Interviewer: The target is the ribosomal processing cysteine protease Prp, from a Bacillota bacterium.

Target sequence: MTMIRIELYRTLHGEIKGFLVKGHAGMAEKGRDIVCAAVSVLTQTVVLGLTQYLGLQPEVKRKKGYLSCLLTQQEHREEVRAIFETMALGLKDIVGQYPDFVQMEEHRR

Starting binder sequence: SKSLFSGMSDKEKKELIEMAKKLTEAIKNEDDDVADLLKEQFKKLKGAALLAFIAFAMAAALVAVSSDNPEKRKEALDKLQKNFEEEVFS

A model of the two together, with the target as the first chain:
């Protein structure tokens, strides 16, 4: 796998409810490891904020080169929105700087 | 409190700074254990310290990708770390 792929899941009303990141492991090109680290920090920090700071229990799946996080119950808390949207802004910035190494797709359901 | 740090004990401030340093070093070394560090070390932080660490981690990630030059990356991360330590202990 030669690219980090990010899927951002939004409700029909536009609120982020989860994300998926894959392709982290196995990238060998110089400079790409720092991009993987940055994406990992942004996404793992959201899981931390949701679980440890807000006390929520998202569905989280972790394995090498894979992280998914999904709030299965509707959350309308401003803190959840702030944490997710801050992550999304950071990821969007990384995608803009490194489009050959990171791609993000948004899915609305 | 008006400041995220004013309600924290000296022990909490030291713990926060230690975690920030570990993250900064892991990023500078391009360690593949950054995710593992985040999972295991974050359990030590609570409340305002955890929020402050989350903000620091996001800033560090963005600073890290601002340069492909390892020396400039190290300088930028060191400056971020120094500024963060000054804010925590102000």
């Amino acid at each position: 796998m030669t690219m980090i792929r990010i899927e951002l899941y939004r409700t029909l009303h536009g609120e982020i409810k989860g994300f998926l990141v894959k392709g982290h492991a196995g990238m060998a090109e110089k400079g790409r490891d720092i991009v993987c680290a940055a994406v990992s920090v942004l996404t793992q920090t959201v899981v931390l904020g949701l679980t440890q700071y807000l006390g929520l229990q998202p569905e989280v799946k972790r394995k090498k080169g894979y992280l998914s996080c999904l709030l299965t119950q509707q959350e309308h808390r401003e803190e959840v929105r702030a944490i997710f949207e801050t992550m999304a802004l950071g990821l969007k910035d990384i995608v803009g700087q490194y489009p050959d190494f990171v791609q993000m797709e948004e899915h609305r359901r | 409190s008006k400041s995220l740090f004013s309600g924290m004990s000296d022990k909490e401030k030291k713990e926060l700074i230690e975690m920030a340093k570990k993250l900064t070093e892991a990023i500078k070394n391009e360690d593949d254990d950054v995710a593992d560090l985040l999972k295991e070390q974050f359990k030590k932080l609570k409340g305002a310290a955890l929020l402050a660490f989350i903000a620091f981690a996001m800033a560090a990630a963005l600073v890290a990708v601002s340069s492909d030059n390892p020396e400039k990356r190290k300088e930028a991360l060191d400056k971020l770390q120094k500024n963060f330590e000054e804010e925590v202990f102000s």

Designer: All structures here are computed, and each effect comes from comparing predicted interfaces, not from measurement.

Interviewer: What happens with alanine in place of Ile27, in the binder's first helix?

Designer: The design ranks lower and is dropped. Isoleucine rests against the target's Val41, whereas the alanine design cannot be placed reliably on the target. A lone methyl group probably covers too little of this hydrophobic surface.

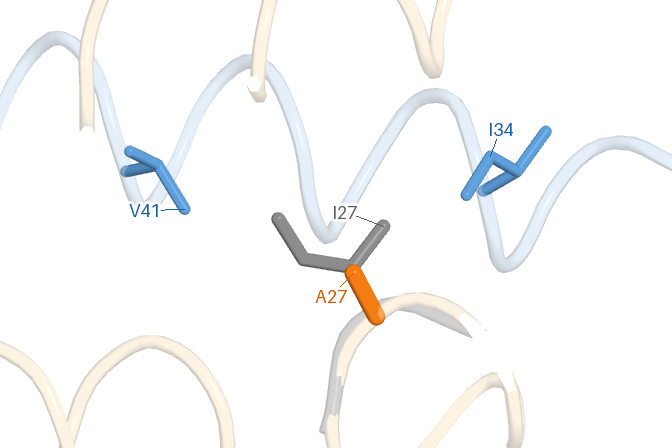
Alanine in place of Ile27, overlaid on the earlier pose near target Ile34 and Val41, with the old side chain gray, the new one orange and target residues blue. In every panel, a dashed line is a polar contact in that particular model; a bond that most other predictions lack is treated as absent in the text.

Interviewer: And phenylalanine in place of Ile27?

Designer: It ranks much higher and becomes the working design. The ring keeps target Val41 and also reaches Ile34, Ala37 and Ala38, plausibly because those small alanines leave room for it. Elsewhere, binder Ser66 gains a hydrogen bond to target Gln97, while binder Asp68 loses one to Tyr98.

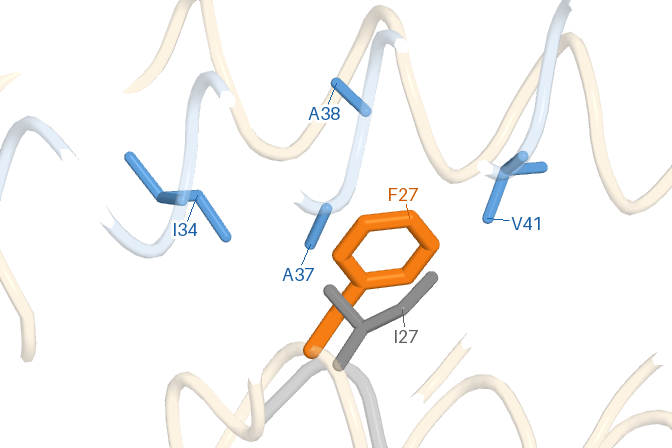
Phenylalanine in place of Ile27, with target Ile34, Ala37, Ala38 and Val41.

Interviewer: What about isoleucine in place of Thr24, in the same helix?

Designer: That is predicted to be harmful, so threonine stays. Neither residue makes steady contact with the target. The binder's Ser66 loses its hydrogen bond to Gln97, but the contacts offer no direct explanation.

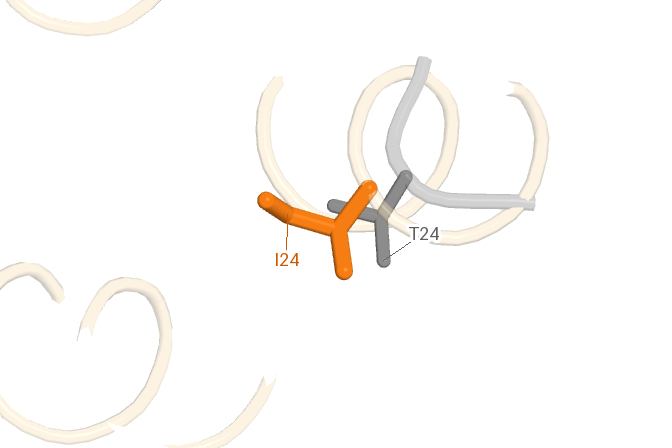
Isoleucine in place of Thr24, with no target residue close enough to draw.

Interviewer: Suppose the binder has tyrosine in place of Leu23 and leucine in place of Arg73.

Designer: The pair ranks far lower and is discarded. Leu23 grazes target Val41, and Arg73, in the fourth helix, lies against target Ile34. The mutated design has no dependable pose, and either change could be responsible.

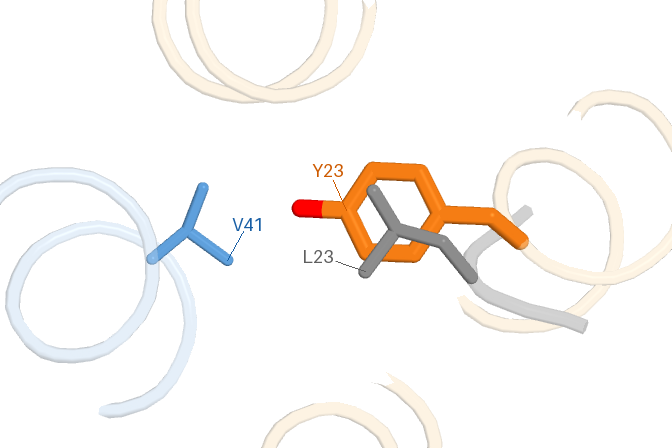
Tyrosine in place of Leu23, with target Val41.

Interviewer: How about alanine in place of Leu50 and histidine in place of Leu80?

Designer: Together they are predicted to be helpful, and both are kept. Position 50, in the third helix, gives up its contacts with target Gln52 and Tyr53, while position 80 has no steady contact before or after. Binder Leu23 now settles against Val41 and Ile54 against Gly49, though Ser66 loses its bond to Gln97. The helices may sit better, but neither mutation can be credited alone.

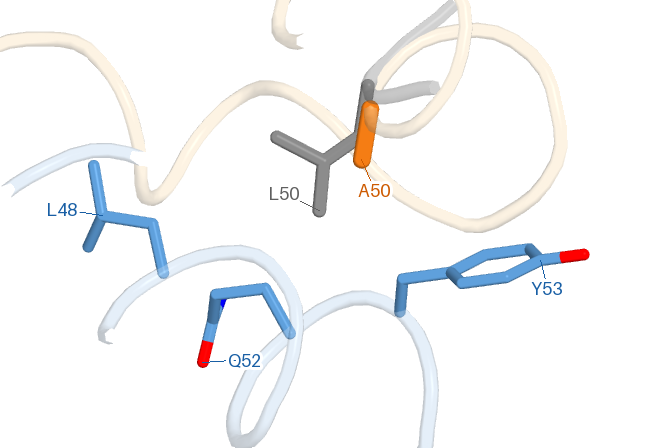
Alanine in place of Leu50, with target Leu48, Gln52 and Tyr53.

Interviewer: What comes of alanine in place of Glu30, with lysine in place of Leu51?

Designer: This ranks higher and is the new working design. Glu30, in a binder loop, skims the target's Lys30, Gly31, Asp33 and Ile34. Alanine packs against Ile34 and removes a negative charge near Asp33, which may ease repulsion. Lysine, with its long hydrocarbon stem, retains leucine's contact with target Tyr53, and binder Ile54 shifts from Gly49 to that tyrosine. Either mutation may contribute.

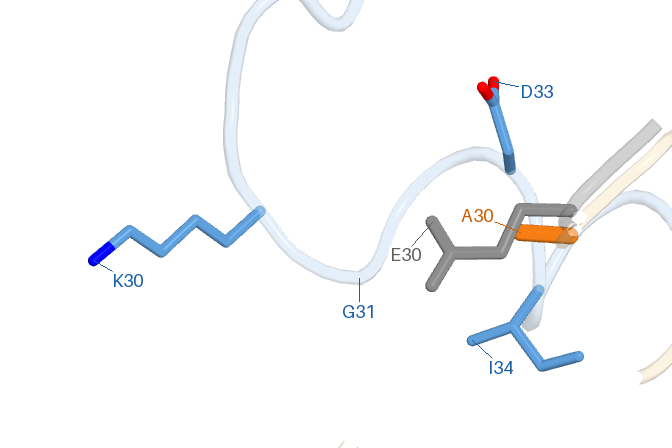
Alanine in place of Glu30, with target Lys30, Gly31, Asp33 and Ile34.

Interviewer: In the third helix, what about methionine in place of Ala57 and valine in place of Met58?

Designer: The design ranks much lower, and both are left behind. The new methionine presses on target Val41 and Thr45, which alanine only brushes. Valine keeps target Leu42 and Thr86 but loses Met58's reach to Thr45 and Met87. Binder Leu38 also leaves Val41, and Ile54 leaves Tyr53. Crowding at 57, a gap at 58, or both could be the cause.

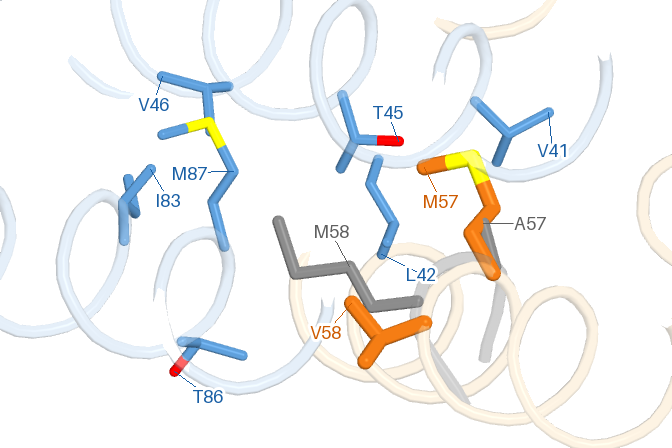
Methionine in place of Ala57 and valine in place of Met58, with target Val41, Leu42, Thr45, Thr86 and Met87.

Interviewer: And tyrosine in place of Phe27, alongside alanine in place of Leu62?

Designer: The combination is predicted to be harmful and is not kept. Tyrosine holds target Ala38 and Val41 but loses Ala37. Alanine, in the third helix, gives up leucine's contact with target Gly90 and only grazes Asp93. Both sites lose packing, so the blame cannot be assigned.

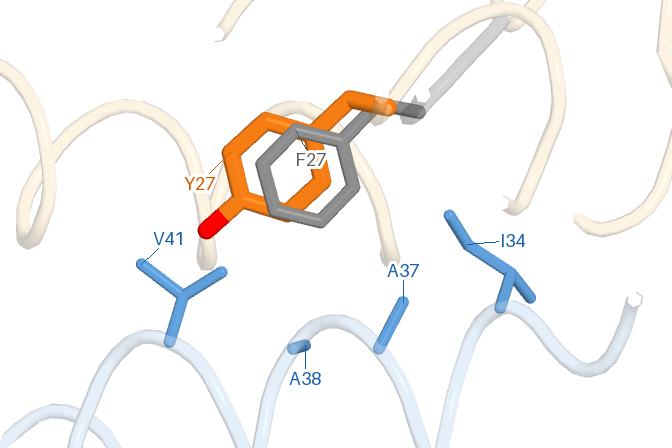
Tyrosine in place of Phe27, with target Ile34, Ala37, Ala38 and Val41.

Interviewer: What does tyrosine in place of Phe42 do in the second helix?

Designer: It ranks far lower, so phenylalanine remains. Both rings lie against target Leu48 and Gln52, but binder Ile54 loses Tyr53. The added hydroxyl may be awkward to accommodate, although the nearly unchanged contacts hardly explain so large a drop.

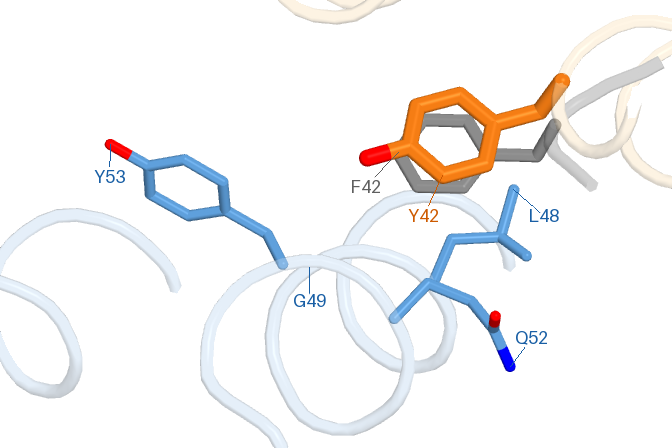
Tyrosine in place of Phe42, with target Leu48, Gly49, Gln52 and Tyr53.

Interviewer: How does the binder fare with serine in place of Asp31 and lysine in place of Val63?

Designer: Those are predicted to be very harmful, and neither is adopted. Loop position 31 just brushes target Ala37 either way, and position 63 has no steady target contact. Binder Arg73 loses Ile34, and Ile54 slips from Tyr53 to Gly49. An indirect effect on the binder's shape is possible, but the cause is unclear.

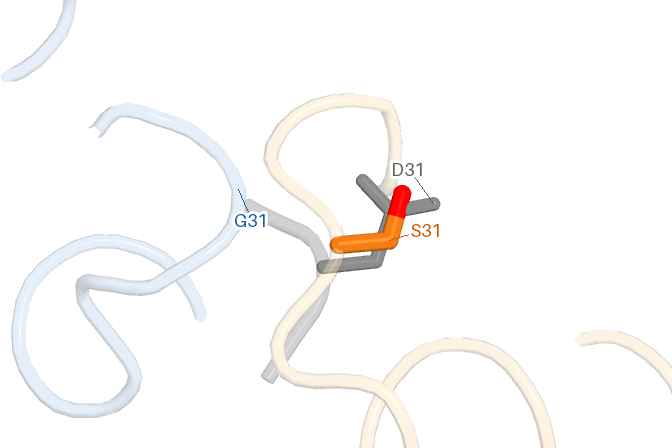
Serine in place of Asp31, with target Gly31.

Interviewer: What if tyrosine in place of Phe42 comes with glutamate in place of Ala64?

Designer: That ranks far below the working design and is set aside. Phe42 normally meets target Leu48 and Gln52, and Ala64 meets Ile34, but now no trustworthy pose emerges. A charge beside isoleucine could be costly, yet the tyrosine alone already causes a large drop.

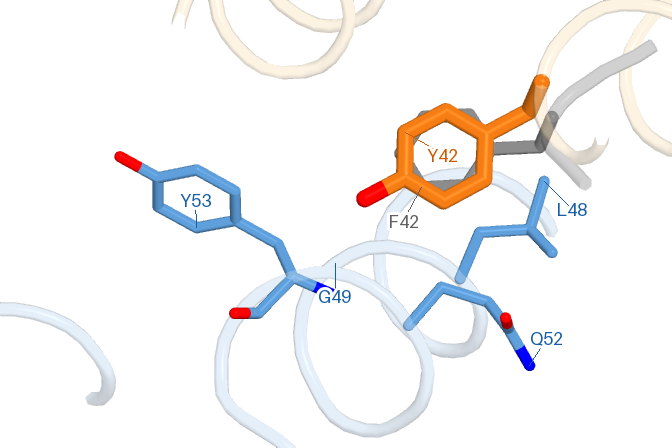
Tyrosine in place of Phe42, with target Leu48, Gly49, Gln52 and Tyr53.

Interviewer: What about going back to isoleucine in place of Phe27?

Designer: The reversal is predicted to be harmless, though with no gain phenylalanine stays. Isoleucine keeps target Val41 and loses Ala37 and Ala38, while binder Val65 loses a backbone hydrogen bond to Tyr98. The ring's earlier advantage seems to depend on context, and the mutations adopted since may have made it less necessary.

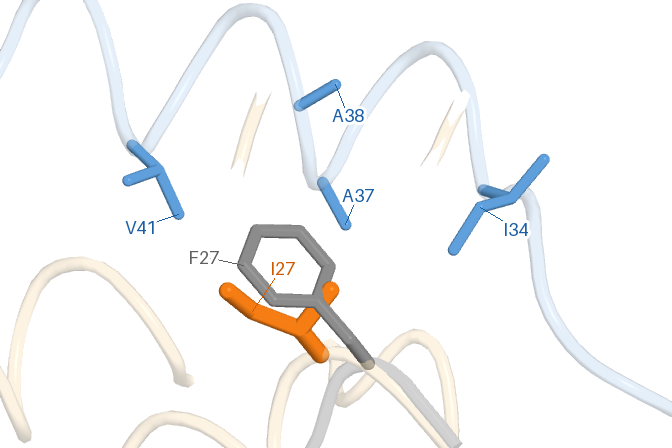
Isoleucine in place of Phe27, with target Ile34, Ala37, Ala38 and Val41.

Interviewer: And arginine in place of Ala30, plus glutamine in place of Ser66?

Designer: The pair ranks much lower and is dropped. Arginine lies against target Asp33 instead of Ile34, with no salt bridge despite the opposite charges. Position 66 only skims target Gln97 in both designs. Binder Leu38 loses Val41, and Ile54 trades Thr45 and Tyr53 for Gly49, suggesting that one or both mutations unsettle the wider interface.

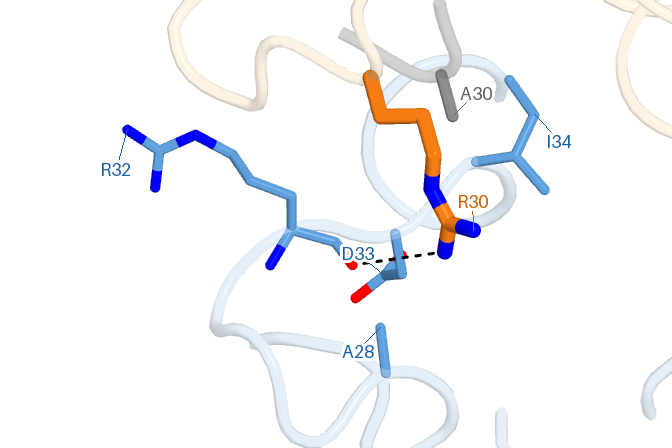
Arginine in place of Ala30, with target Ala28, Arg32, Asp33 and Ile34.

Interviewer: How does leucine in place of Phe42 compare?

Designer: It is predicted to be strongly harmful, so Phe42 is retained. Leucine keeps target Leu48 but not Gln52. Further away, binder Phe27 loses Ala37 and Ala38, and Leu38 loses Val41. Taken with the tyrosine result, this suggests the site needs both the ring's size and its nonpolar tip.

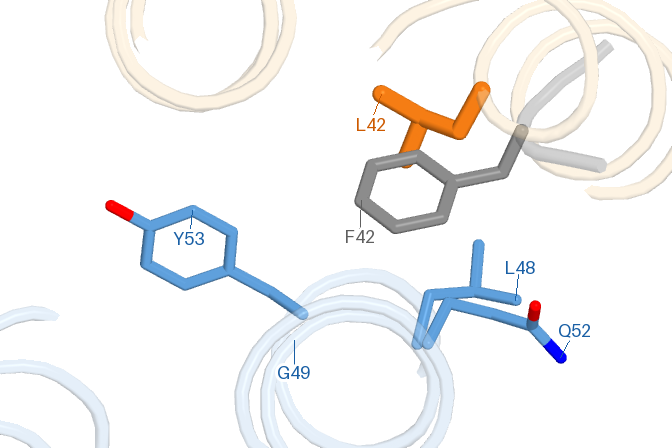
Leucine in place of Phe42, with target Leu48, Gly49, Gln52 and Tyr53.

Interviewer: What about methionine in place of Leu23?

Designer: The ranking is about the same, and leucine stays. Methionine rests on target Val41, which leucine only grazes in the working design. Either hydrophobic side chain seems adequate here.

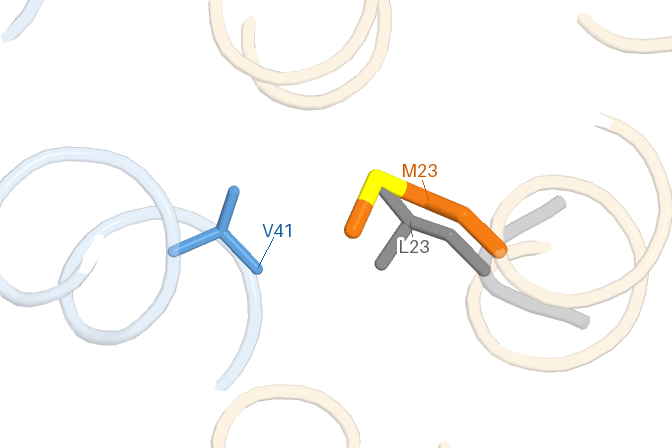
Methionine in place of Leu23, with target Val41.

Interviewer: And leucine in place of Val65, in the third helix?

Designer: It is predicted to be harmless, but is not carried forward. Leucine keeps target Ile34, Ile94 and Tyr98 and adds Val35 and Ala38. Valine's backbone hydrogen bond to Tyr98 disappears, while binder Asp68 gains a bond to that residue. Broader contact does not necessarily raise the ranking.

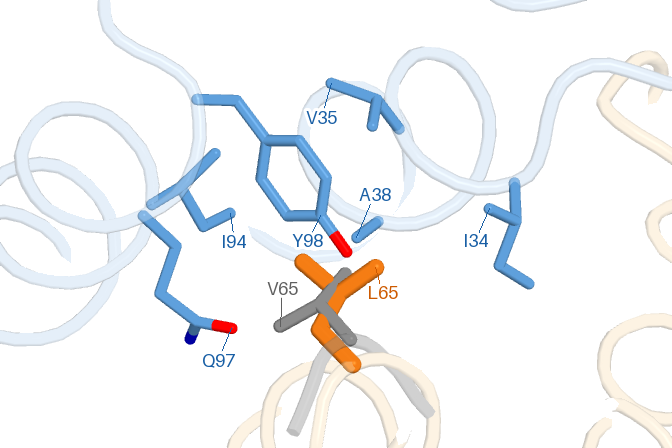
Leucine in place of Val65, with target Ile34, Val35, Ala38, Ile94 and Tyr98.

Interviewer: What follows from valine in place of Ala35 and glutamine in place of Arg73?

Designer: The design ranks lower, so neither is kept. Valine, in the second helix, meets target Gln44 just as alanine does. The shorter glutamine only brushes target Ile34 and Tyr98, and binder Ala30 loses Ile34 too. Poorer cover of that isoleucine may matter, though valine is also less suited to a helix.

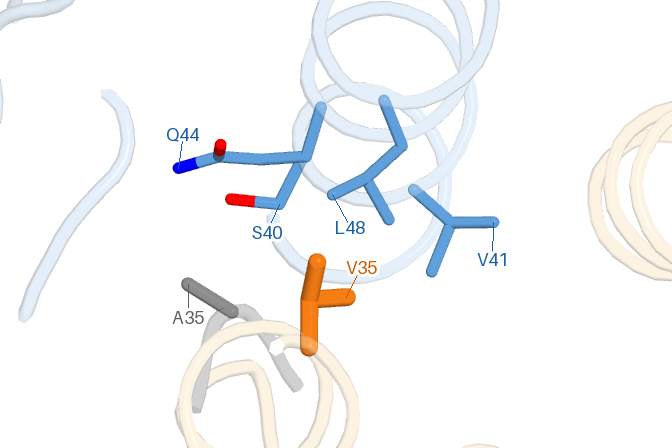
Valine in place of Ala35, with target Ser40, Val41, Gln44 and Leu48.

Interviewer: What about arginine in place of the binder's Leu62?

Designer: It ranks higher and becomes the working design. Arginine keeps target Gly90, adds Leu89 and forms a salt bridge with Asp93. Its long stem probably stands in for leucine while its positive tip pairs with the acid. Binder Met58 also gains Val46, and binder Lys39 is no longer close to the like-charged Arg62 of the target.

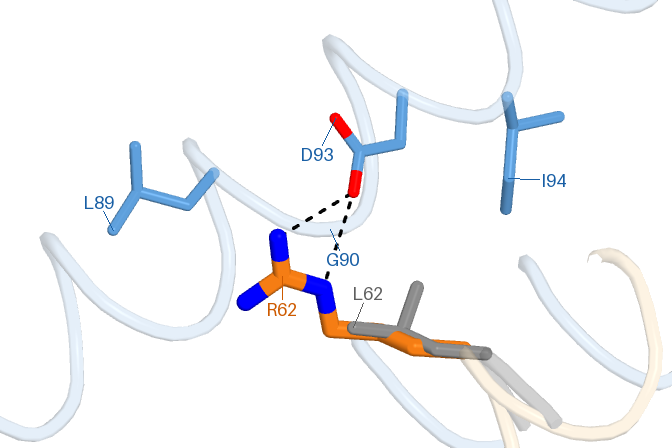
Arginine in place of Leu62, with target Leu89, Gly90, Asp93 and Ile94.

Interviewer: Which design is best overall?

Designer: That one, which ranks far above the start and has a confidently predicted interface. It carries Phe27, Ala30, Ala50, Lys51, Arg62 and His80.

Final sequence: SKSLFSGMSDKEKKELIEMAKKLTEAFKNADDDVADLLKEQFKKLKGAAAKAFIAFAMAAARVAVSSDNPEKRKEALDKHQKNFEEEVFS

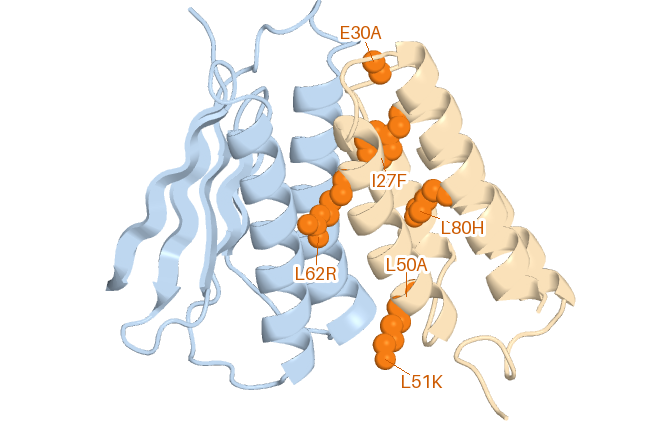
The final complex, with the target pale blue, the binder pale orange and side chains that differ from the start as orange spheres.

Interviewer: What does this target want from a binder?

Designer: The predictions favor hydrophobic cover along the target helix from Ile34 to Tyr53. Binder position 27 needs a sizeable nonpolar side chain over Val41, with phenylalanine best early and isoleucine comparable later. Position 42 favors phenylalanine against Leu48 and Gln52. Binder Leu38, Ile54, Met58 and Ala61 fill out the nonpolar center, and moderate hydrophobic residues serve at 23 and 65.

At the edges, arginine at 62 is favored opposite target Asp93, and binder Ala30, Ala64 and Arg73 cover Ile34. In the final model, binder Asp32 also hydrogen-bonds to the target's backbone from Gly31 to Asp33.

The predictions argue against alanine at 27 and tyrosine or leucine at 42. On weaker evidence from paired mutations, they also discourage long charged residues at 30, replacing Arg73, and enlarging 57 while shortening 58.